The target was a glycosyltransferase-like family protein from Bacillaceae.

Target sequence: MNLKKTISFICCVTNEALFKRCCAHIEQLYMPSGYQSEIVPVRGAVSMTAGYNSGMNQAVGQYKVYLHQDSFILNQSFLYDLLFIFQNNKNLGLLGVIGTRKLPFHGMWWLSDYKFKVGKIIEVRDTFKQTIFVDTTYMYEKVACIDGLLMVTQYDLTWPEEAITGWHFYDTAQSLQYAKEGYDVGVAHQSSPWVIHYCESSTMKGYYEALPAFQQWRKQLT

Starting minibinder: MLEELLEELKSRVESAEENNDYSEDTLNGIAVASQKVYEAAKEYFGEDPFKAILEYDEDAKEDLDNASKEEQALKIAKALIKYLDKVL

The two are predicted to dock like this:
Amino acid sequence: MNLKKTISFICCVTNEALFKRCCAHIEQLYMPSGYQSEIVPVRGAVSMTAGYNSGMNQAVGQYKVYLHQDSFILNQSFLYDLLFIFQNNKNLGLLGVIGTRKLPFHGMWWLSDYKFKVGKIIEVRDTFKQTIFVDTTYMYEKVACIDGLLMVTQYDLTWPEEAITGWHFYDTAQSLQYAKEGYDVGVAHQSSPWVIHYCESSTMKGYYEALPAFQQWRKQLT
Amino acid sequence: MLEELLEELKSRVESAEENNDYSEDTLNGIAVASQKVYEAAKEYFGEDPFKAILEYDEDAKEDLDNASKEEQALKIAKALIKYLDKVL
Repeated sequence: MNLKKTISFICCVTNEALFKRCCAHIEQLYMPSGYQSEIVPVRGAVSMTAGYNSGMNQAVGQYKVYLHQDSFILNQSFLYDLLFIFQNNKNLGLLGVIGTRKLPFHGMWWLSDYKFKVGKIIEVRDTFKQTIFVDTTYMYEKVACIDGLLMVTQYDLTWPEEAITGWHFYDTAQSLQYAKEGYDVGVAHQSSPWVIHYCESSTMKGYYEALPAFQQWRKQLT
Repeated sequence: MLEELLEELKSRVESAEENNDYSEDTLNGIAVASQKVYEAAKEYFGEDPFKAILEYDEDAKEDLDNASKEEQALKIAKALIKYLDKVL
């Protein structure tokens, strides 16, 4: 098996029906010649960072796609597009579909100035809502932070599971780690939204309680 | 500088409420003004203002914990204003 030609999808699973739908979308993706994929479910995770470290350590692929169980990939050419972007941009460490070029001091990327927001998604709550921010004319737009609904890497970095616990800030923290290591963090160019996010469980509970630990960790990182 | 930034934030919130205007543009302006106040307050006091808010203001803590994604810009702004009016 050529590990450079494997793409690993890593997902923390708490809802098997949503995960089954997520997997159905992954299984419909066009596979580039000579490549294979695997799906690495992580069950019983005590935090997002710990779950993603467990998945990362189990995965055999060079390219790792970390996604929520309610993120459904619509772009059937997703794997072709990922490989094209990463193989032409060796300094790109982390790629997503939505994020911000400038992270607010409180770390809530979606509260950044609208002009810094980049990317596209479709969100489903009560209805479908398409969100389109600034688009790039190149393969990706360099950003400070991407959203955790989908995070793709070509180089591994350990998720900061000791300091960033629970279910919040894992995406922001990992984005900052890739930038600290000298990699680009990017939002992919999307002719149309790549991902539909089924947002029924979006909540702010525990978020502001996790904020001091995130800020302490962020201060030490810089 | 913090007091000037706080007055700008107050003005934006008051205008939004008076006009019943919670459009994306208005909420974006509030979010940006709140970020400036947050940064200035953190510099002025030497600690994260949300740490103080969560410890001493149970109403603001409850509002923030229960805010939907769409409510966050306004509720963050109000929590900052209430806290800073108390300590300045």

All structures and shifts in binding described here came from computation, not measurement.

## Mutant 1: I76→V

The binder's I76, in helix 5, rested against the target's Y208. Predicted binding improved after I76→V, and this mutant became the working design. Valine only grazed the target's F105, H106, M108 and Y208, while the binder's F50 gained contact with F105 and its Y38 lost a hydrogen bond to the target's Q215. Removing one carbon may have let neighboring side chains settle closer.

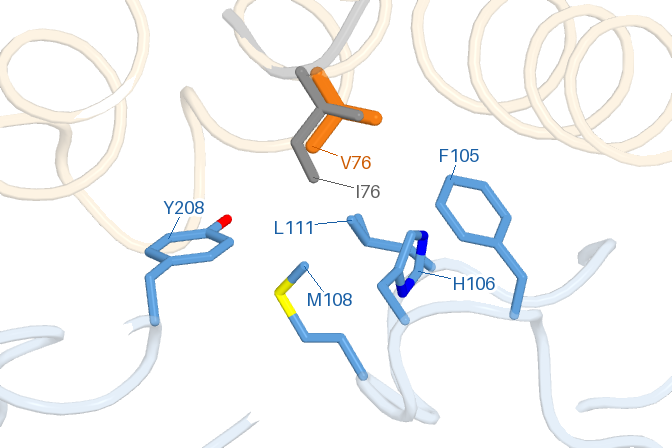
I76→V (old side chain gray, new orange) beside the target's F105, H106, M108 and Y208 (blue). Only one of the repeated predictions is pictured each time, with dashes for its possible hydrogen bonds; the text goes by what most predictions agree on, which may be fewer bonds.

## Mutant 2: V76→Y

V76 lay lightly against that same cluster. V76→Y left the predicted hold on the target far looser, and valine stayed. No reliable bound arrangement emerged. A site that preferred valine to isoleucine probably had no room for a ring.

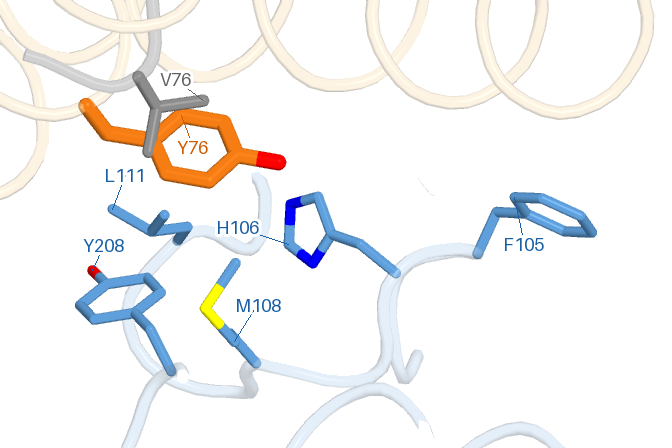
V76→Y with the target's F105, H106, M108 and Y208.

## Mutant 3: N28→L, Y38→S

In helix 2, N28 hydrogen-bonded to the target's D113 and Y114 backbone, and Y38 leaned on the target's F105. Together, the changes were predicted to strongly disfavor binding and were dropped. The mutant could not be placed with confidence. Leucine cannot make asparagine's hydrogen bonds, and serine lacks a ring, so either change could have been responsible.

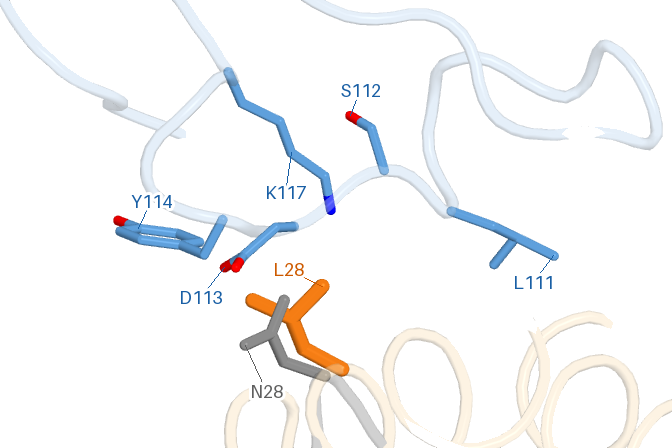
N28→L, overlaid on the earlier pose, near the target's D113 and Y114.

## Mutant 4: L64→Y

L64, in helix 4, nestled against the target's Y208. L64→Y brought a loss in predicted affinity and was set aside. Tyrosine reached the target's Y207 too, but the binder's F50 and Q72 lost touch with Y208. The larger ring may have disturbed the packing there.

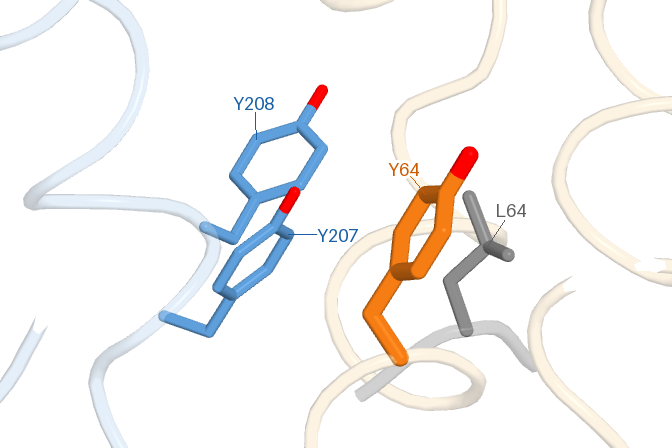
L64→Y beside the target's Y207 and Y208.

## Mutant 5: V32→R

V32, in helix 2, sat against the target's D113. Under V32→R, modelled binding was much worse, so valine remained. The complex had no dependable geometry. Arginine can pair with aspartate, but was perhaps too long for this close approach.

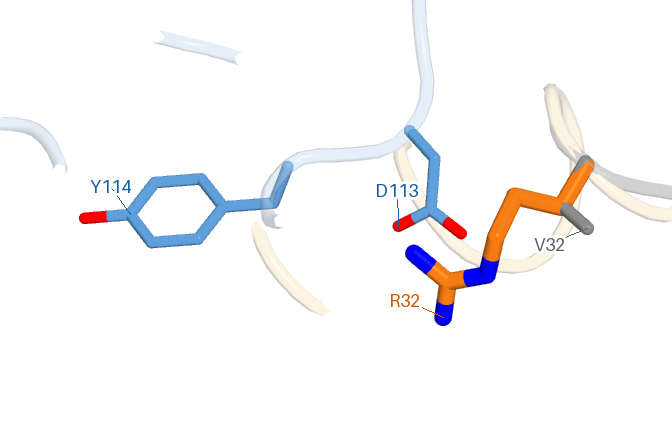
V32→R, superimposed on the earlier pose, by the target's D113 and Y114.

## Mutant 6: L64→V

This change shortened the leucine touching the target's Y208. According to the prediction, L64→V made the binder worse at holding the target, and leucine was retained. Valine still met Y208, but the binder's Q72 again lost it. With larger and smaller replacements both unfavorable, leucine's shape seemed to matter.

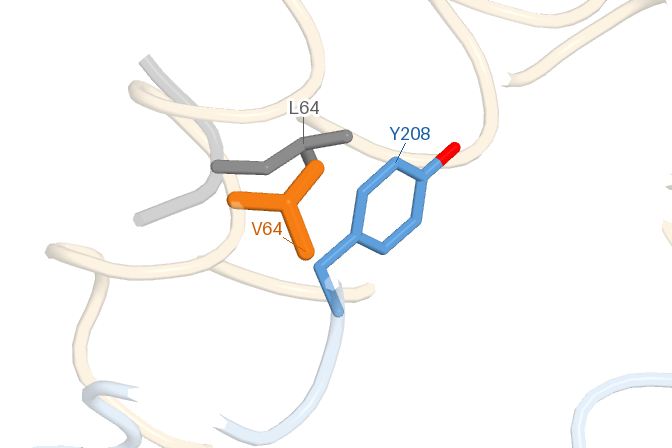
L64→V against the target's Y208.

## Mutant 7: Y38→M, F50→W

Y38 touched the target's F105, while F50, in helix 3, touched F105, Y208 and L211. Predicted binding fell, and neither change was kept. Both new side chains reached the target's M108, but the binder shifted, position 50 left F105, and the binder's Q35 lost its hydrogen bond to the F105 backbone. Tryptophan's bulk may have forced the move, though the changes were not tested separately.

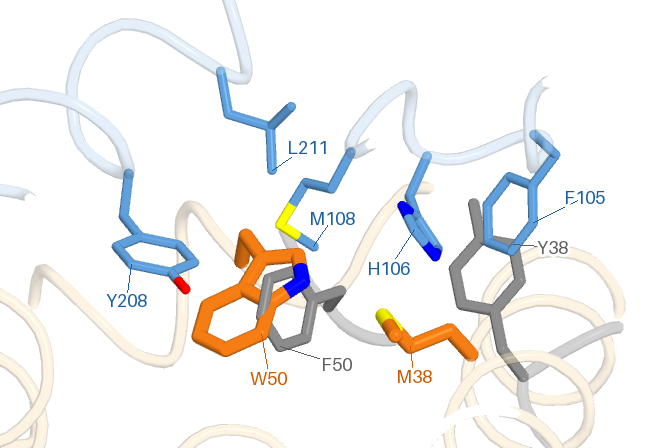
F50→W and Y38→M among the target's F105, H106, M108, Y208 and L211.

## Mutant 8: N28→V, Y38→W, Q72→I

N28 bonded to the target's D113 and Y114, and Y38 met its F105. Q72, in helix 5, lay against the target's M108, M204 and Y208, hydrogen-bonding to the last. The trio left the computed hold far looser and was discarded. No trustworthy complex resulted. Lost hydrogen bonding at 28 or 72, or crowding at 38, could each explain this.

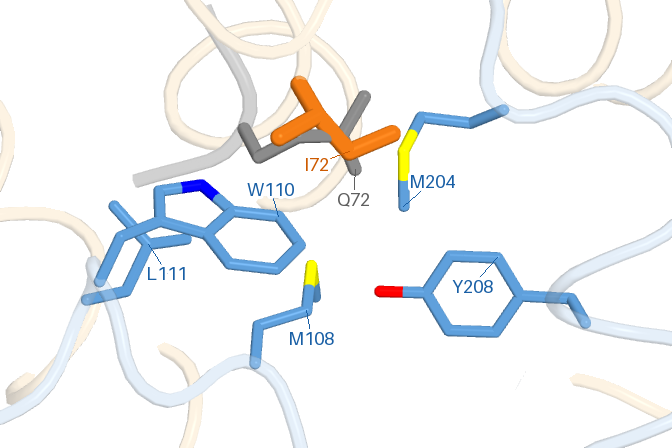
Q72→I amid the target's M108, W110, M204 and Y208.

## Mutant 9: A67→D

A67, in a binder loop, just brushed the target's M204. On its own, A67→D was predicted to disfavor binding, so alanine stayed. Aspartate likewise only skimmed M204, while the binder's F50 lost the target's Y208, and Q72's hydrogen bond switched from Y208 to the target's W110. The effect was probably indirect, perhaps through the loop's shape.

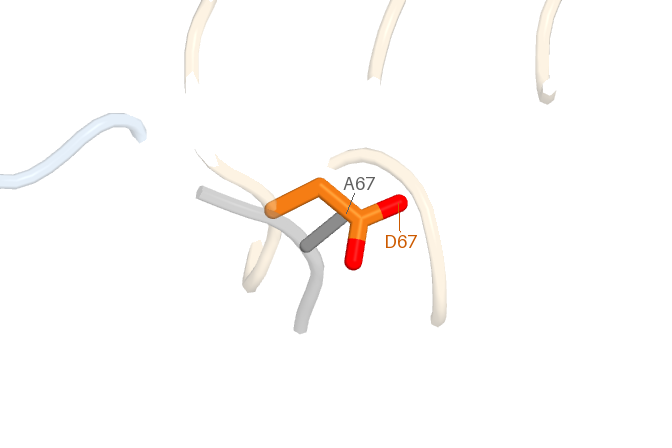
A67→D, with no target residue near enough to draw.

## Mutant 10: Y38→H

Y38's ring lay on the target's F105. Y38→H gave a gain in predicted affinity and joined the working design. Histidine kept that contact with a smaller ring, and the binder's Q35 eased away from F105. These contacts did not explain the gain.

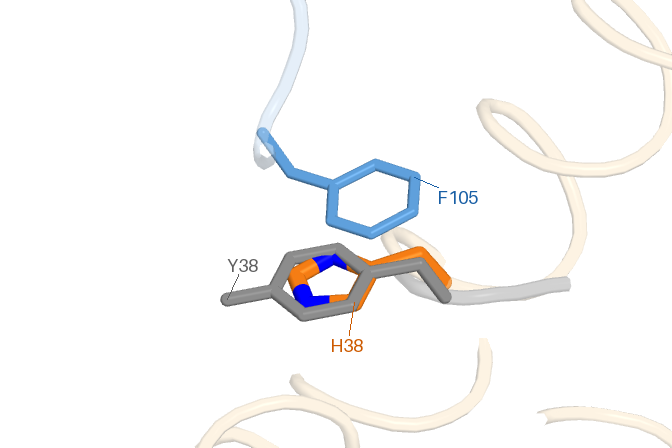
Y38→H next to the target's F105.

## Mutant 11: Q72→A

Q72 still spanned the target's M108, M204 and Y208. Under Q72→A, computed binding was far worse, and glutamine stayed. Alanine made only faint contact with the target's M108, L111 and Y208. The lost packing and hydrogen bond to Y208 apparently mattered in this version of the binder.

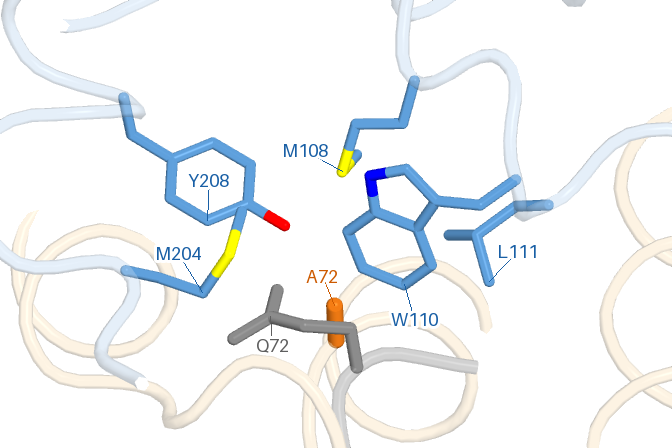
Q72→A with the target's M108, L111, M204 and Y208.

## Mutant 12: K51→M, E62→A, D65→E

K51 in helix 3 and E62 in helix 4 had no lasting target contact, and nearby D65 grazed the target's Y208. According to the prediction, these changes made the binder better at holding the target, and all three were carried forward.

M51 laid its nonpolar chain against the target's L211, P212 and Q215. The longer E65 reached the target's K205 and hydrogen-bonded to its G206 backbone, despite the like charge of the target's E209. A62 remained out of contact. Widening the interface at 51 and 65 plausibly helped, but no change was isolated.

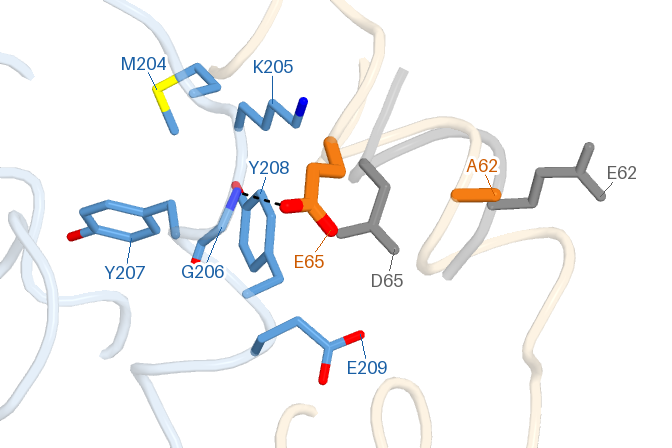
D65→E and E62→A with the target's M204 through E209.

## Mutant 13: E24→T, L64→V, E65→M

E24, in helix 2, formed a salt bridge with the target's K129 and a hydrogen bond with its Y114. L64 touched the target's Y208, and E65 its K205 and G206. Predicted binding declined, leaving the working design unchanged. T24 lost both partners, V64 scarcely reached Y208, and M65 moved to the target's Y208 and P212. L64→V had already been unfavorable alone, but the lost polar bonds may have added to the cost.

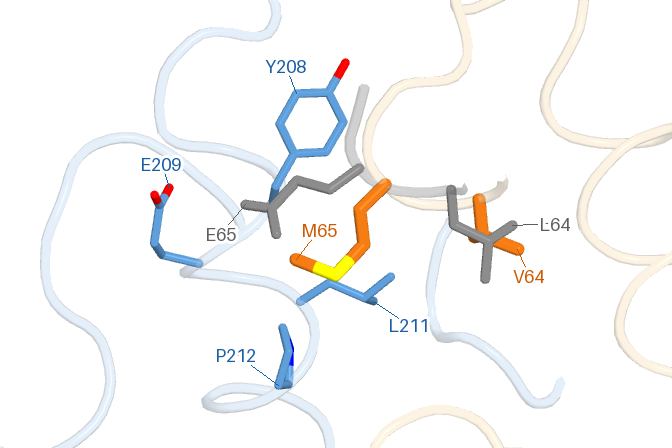
E65→M and L64→V near the target's Y208, E209 and P212, with the old binder overlaid on the new pose.

## Mutant 14: Q72→A

Q72 made the same contacts as before, but the binder now carried M51, A62 and E65. This time Q72→A left the predicted hold about as it was, and glutamine was kept. Alanine settled against the target's L111 and M204, while the binder's E65 gained contact with the target's Y208 and a hydrogen bond to its backbone. E65 may have compensated, a reminder that a change's cost can depend on its neighbors.

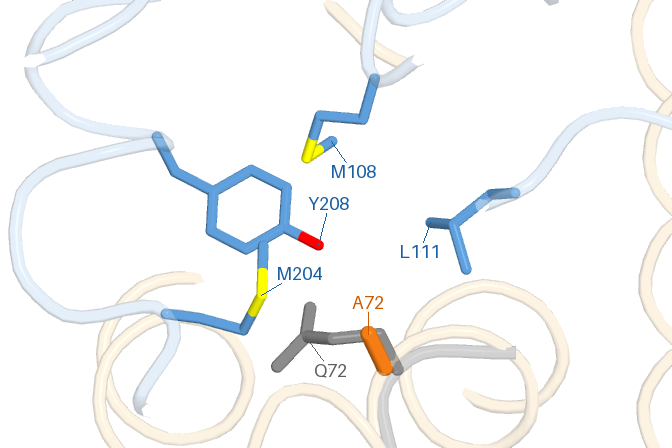
Q72→A near the target's M108, L111, M204 and Y208.

## Mutant 15: E39→D, S68→T

E39, in helix 2, had no stable target contact, and loop residue S68 skimmed the target's M204. The pair was predicted to favor binding and entered the working design. D39 stayed clear of the target, and T68 brushed its S202 and T203. Meanwhile, the binder's E65 gained hydrogen bonds to the backbone of the target's M204 and Y208. Branched threonine may have steadied the loop, though neither change could be credited alone.

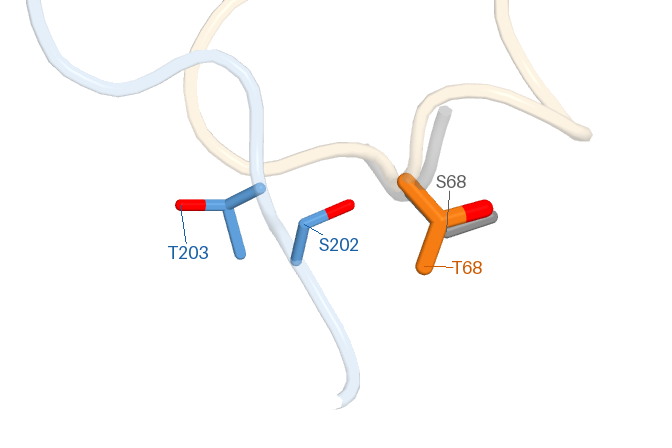
S68→T beside the target's S202 and T203.

## Mutant 16: L64→M, L80→K

L64 rested on the target's Y208, and L80, in helix 5, grazed its F105. The two changes brought a large loss in predicted affinity and were dropped. The binder's placement became uncertain. Methionine may have fitted poorly, or lysine may have put a charge into nonpolar surroundings.

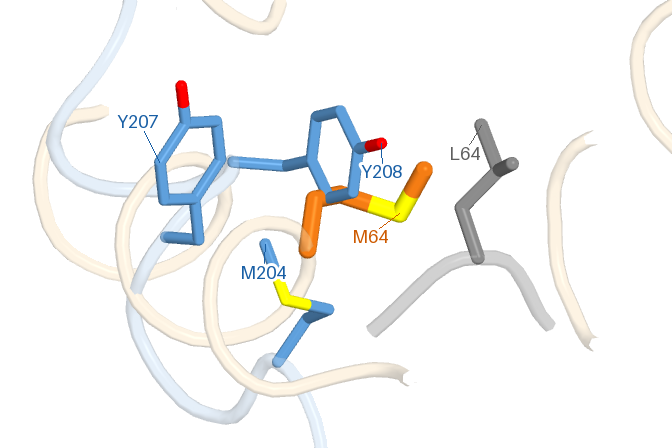
L64→M, laid over the earlier pose, near the target's M204, Y207 and Y208.

Mutant 15 was the best design overall, with a confidently modelled interface and far better predicted binding than the start. It carried Y38→H, E39→D, K51→M, E62→A, D65→E, S68→T and I76→V.

Final sequence: MLEELLEELKSRVESAEENNDYSEDTLNGIAVASQKVHDAAKEYFGEDPFMAILEYDEDAKADLENATKEEQALKVAKALIKYLDKVL

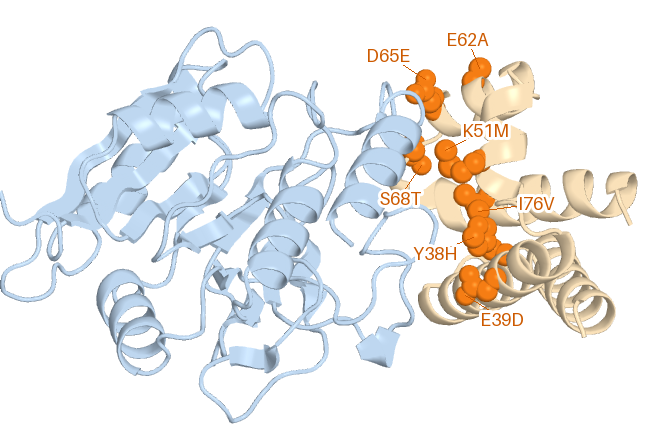
The final complex, with the target pale blue, the binder pale orange and the changed side chains as orange spheres.

Against this target, the predictions favored closely fitted side chains over the patch formed by its F105, H106, Y208 and L211. On the binder, that meant histidine at 38, phenylalanine at 50, leucine at 54 and 64, and compact valine at 76. Methionine at 51, adopted with other changes, extended this coverage to the target's P212.

Around that patch, the favored designs used polar residues with specific partners: E24 for the target's K129, N28 for D113 and Y114, Q35 for the F105 backbone, K61 for E209, and E65 for the backbone between M204 and E209. Glutamine suited position 72, although it mattered much less once M51, A62 and E65 were present.

The predictions argued against a bulky ring at 76, arginine at 32, aspartate at 67, and tyrosine or valine at 64. Combinations that replaced N28 or put lysine at 80 also fared very poorly, though the blame could not be assigned to a single change.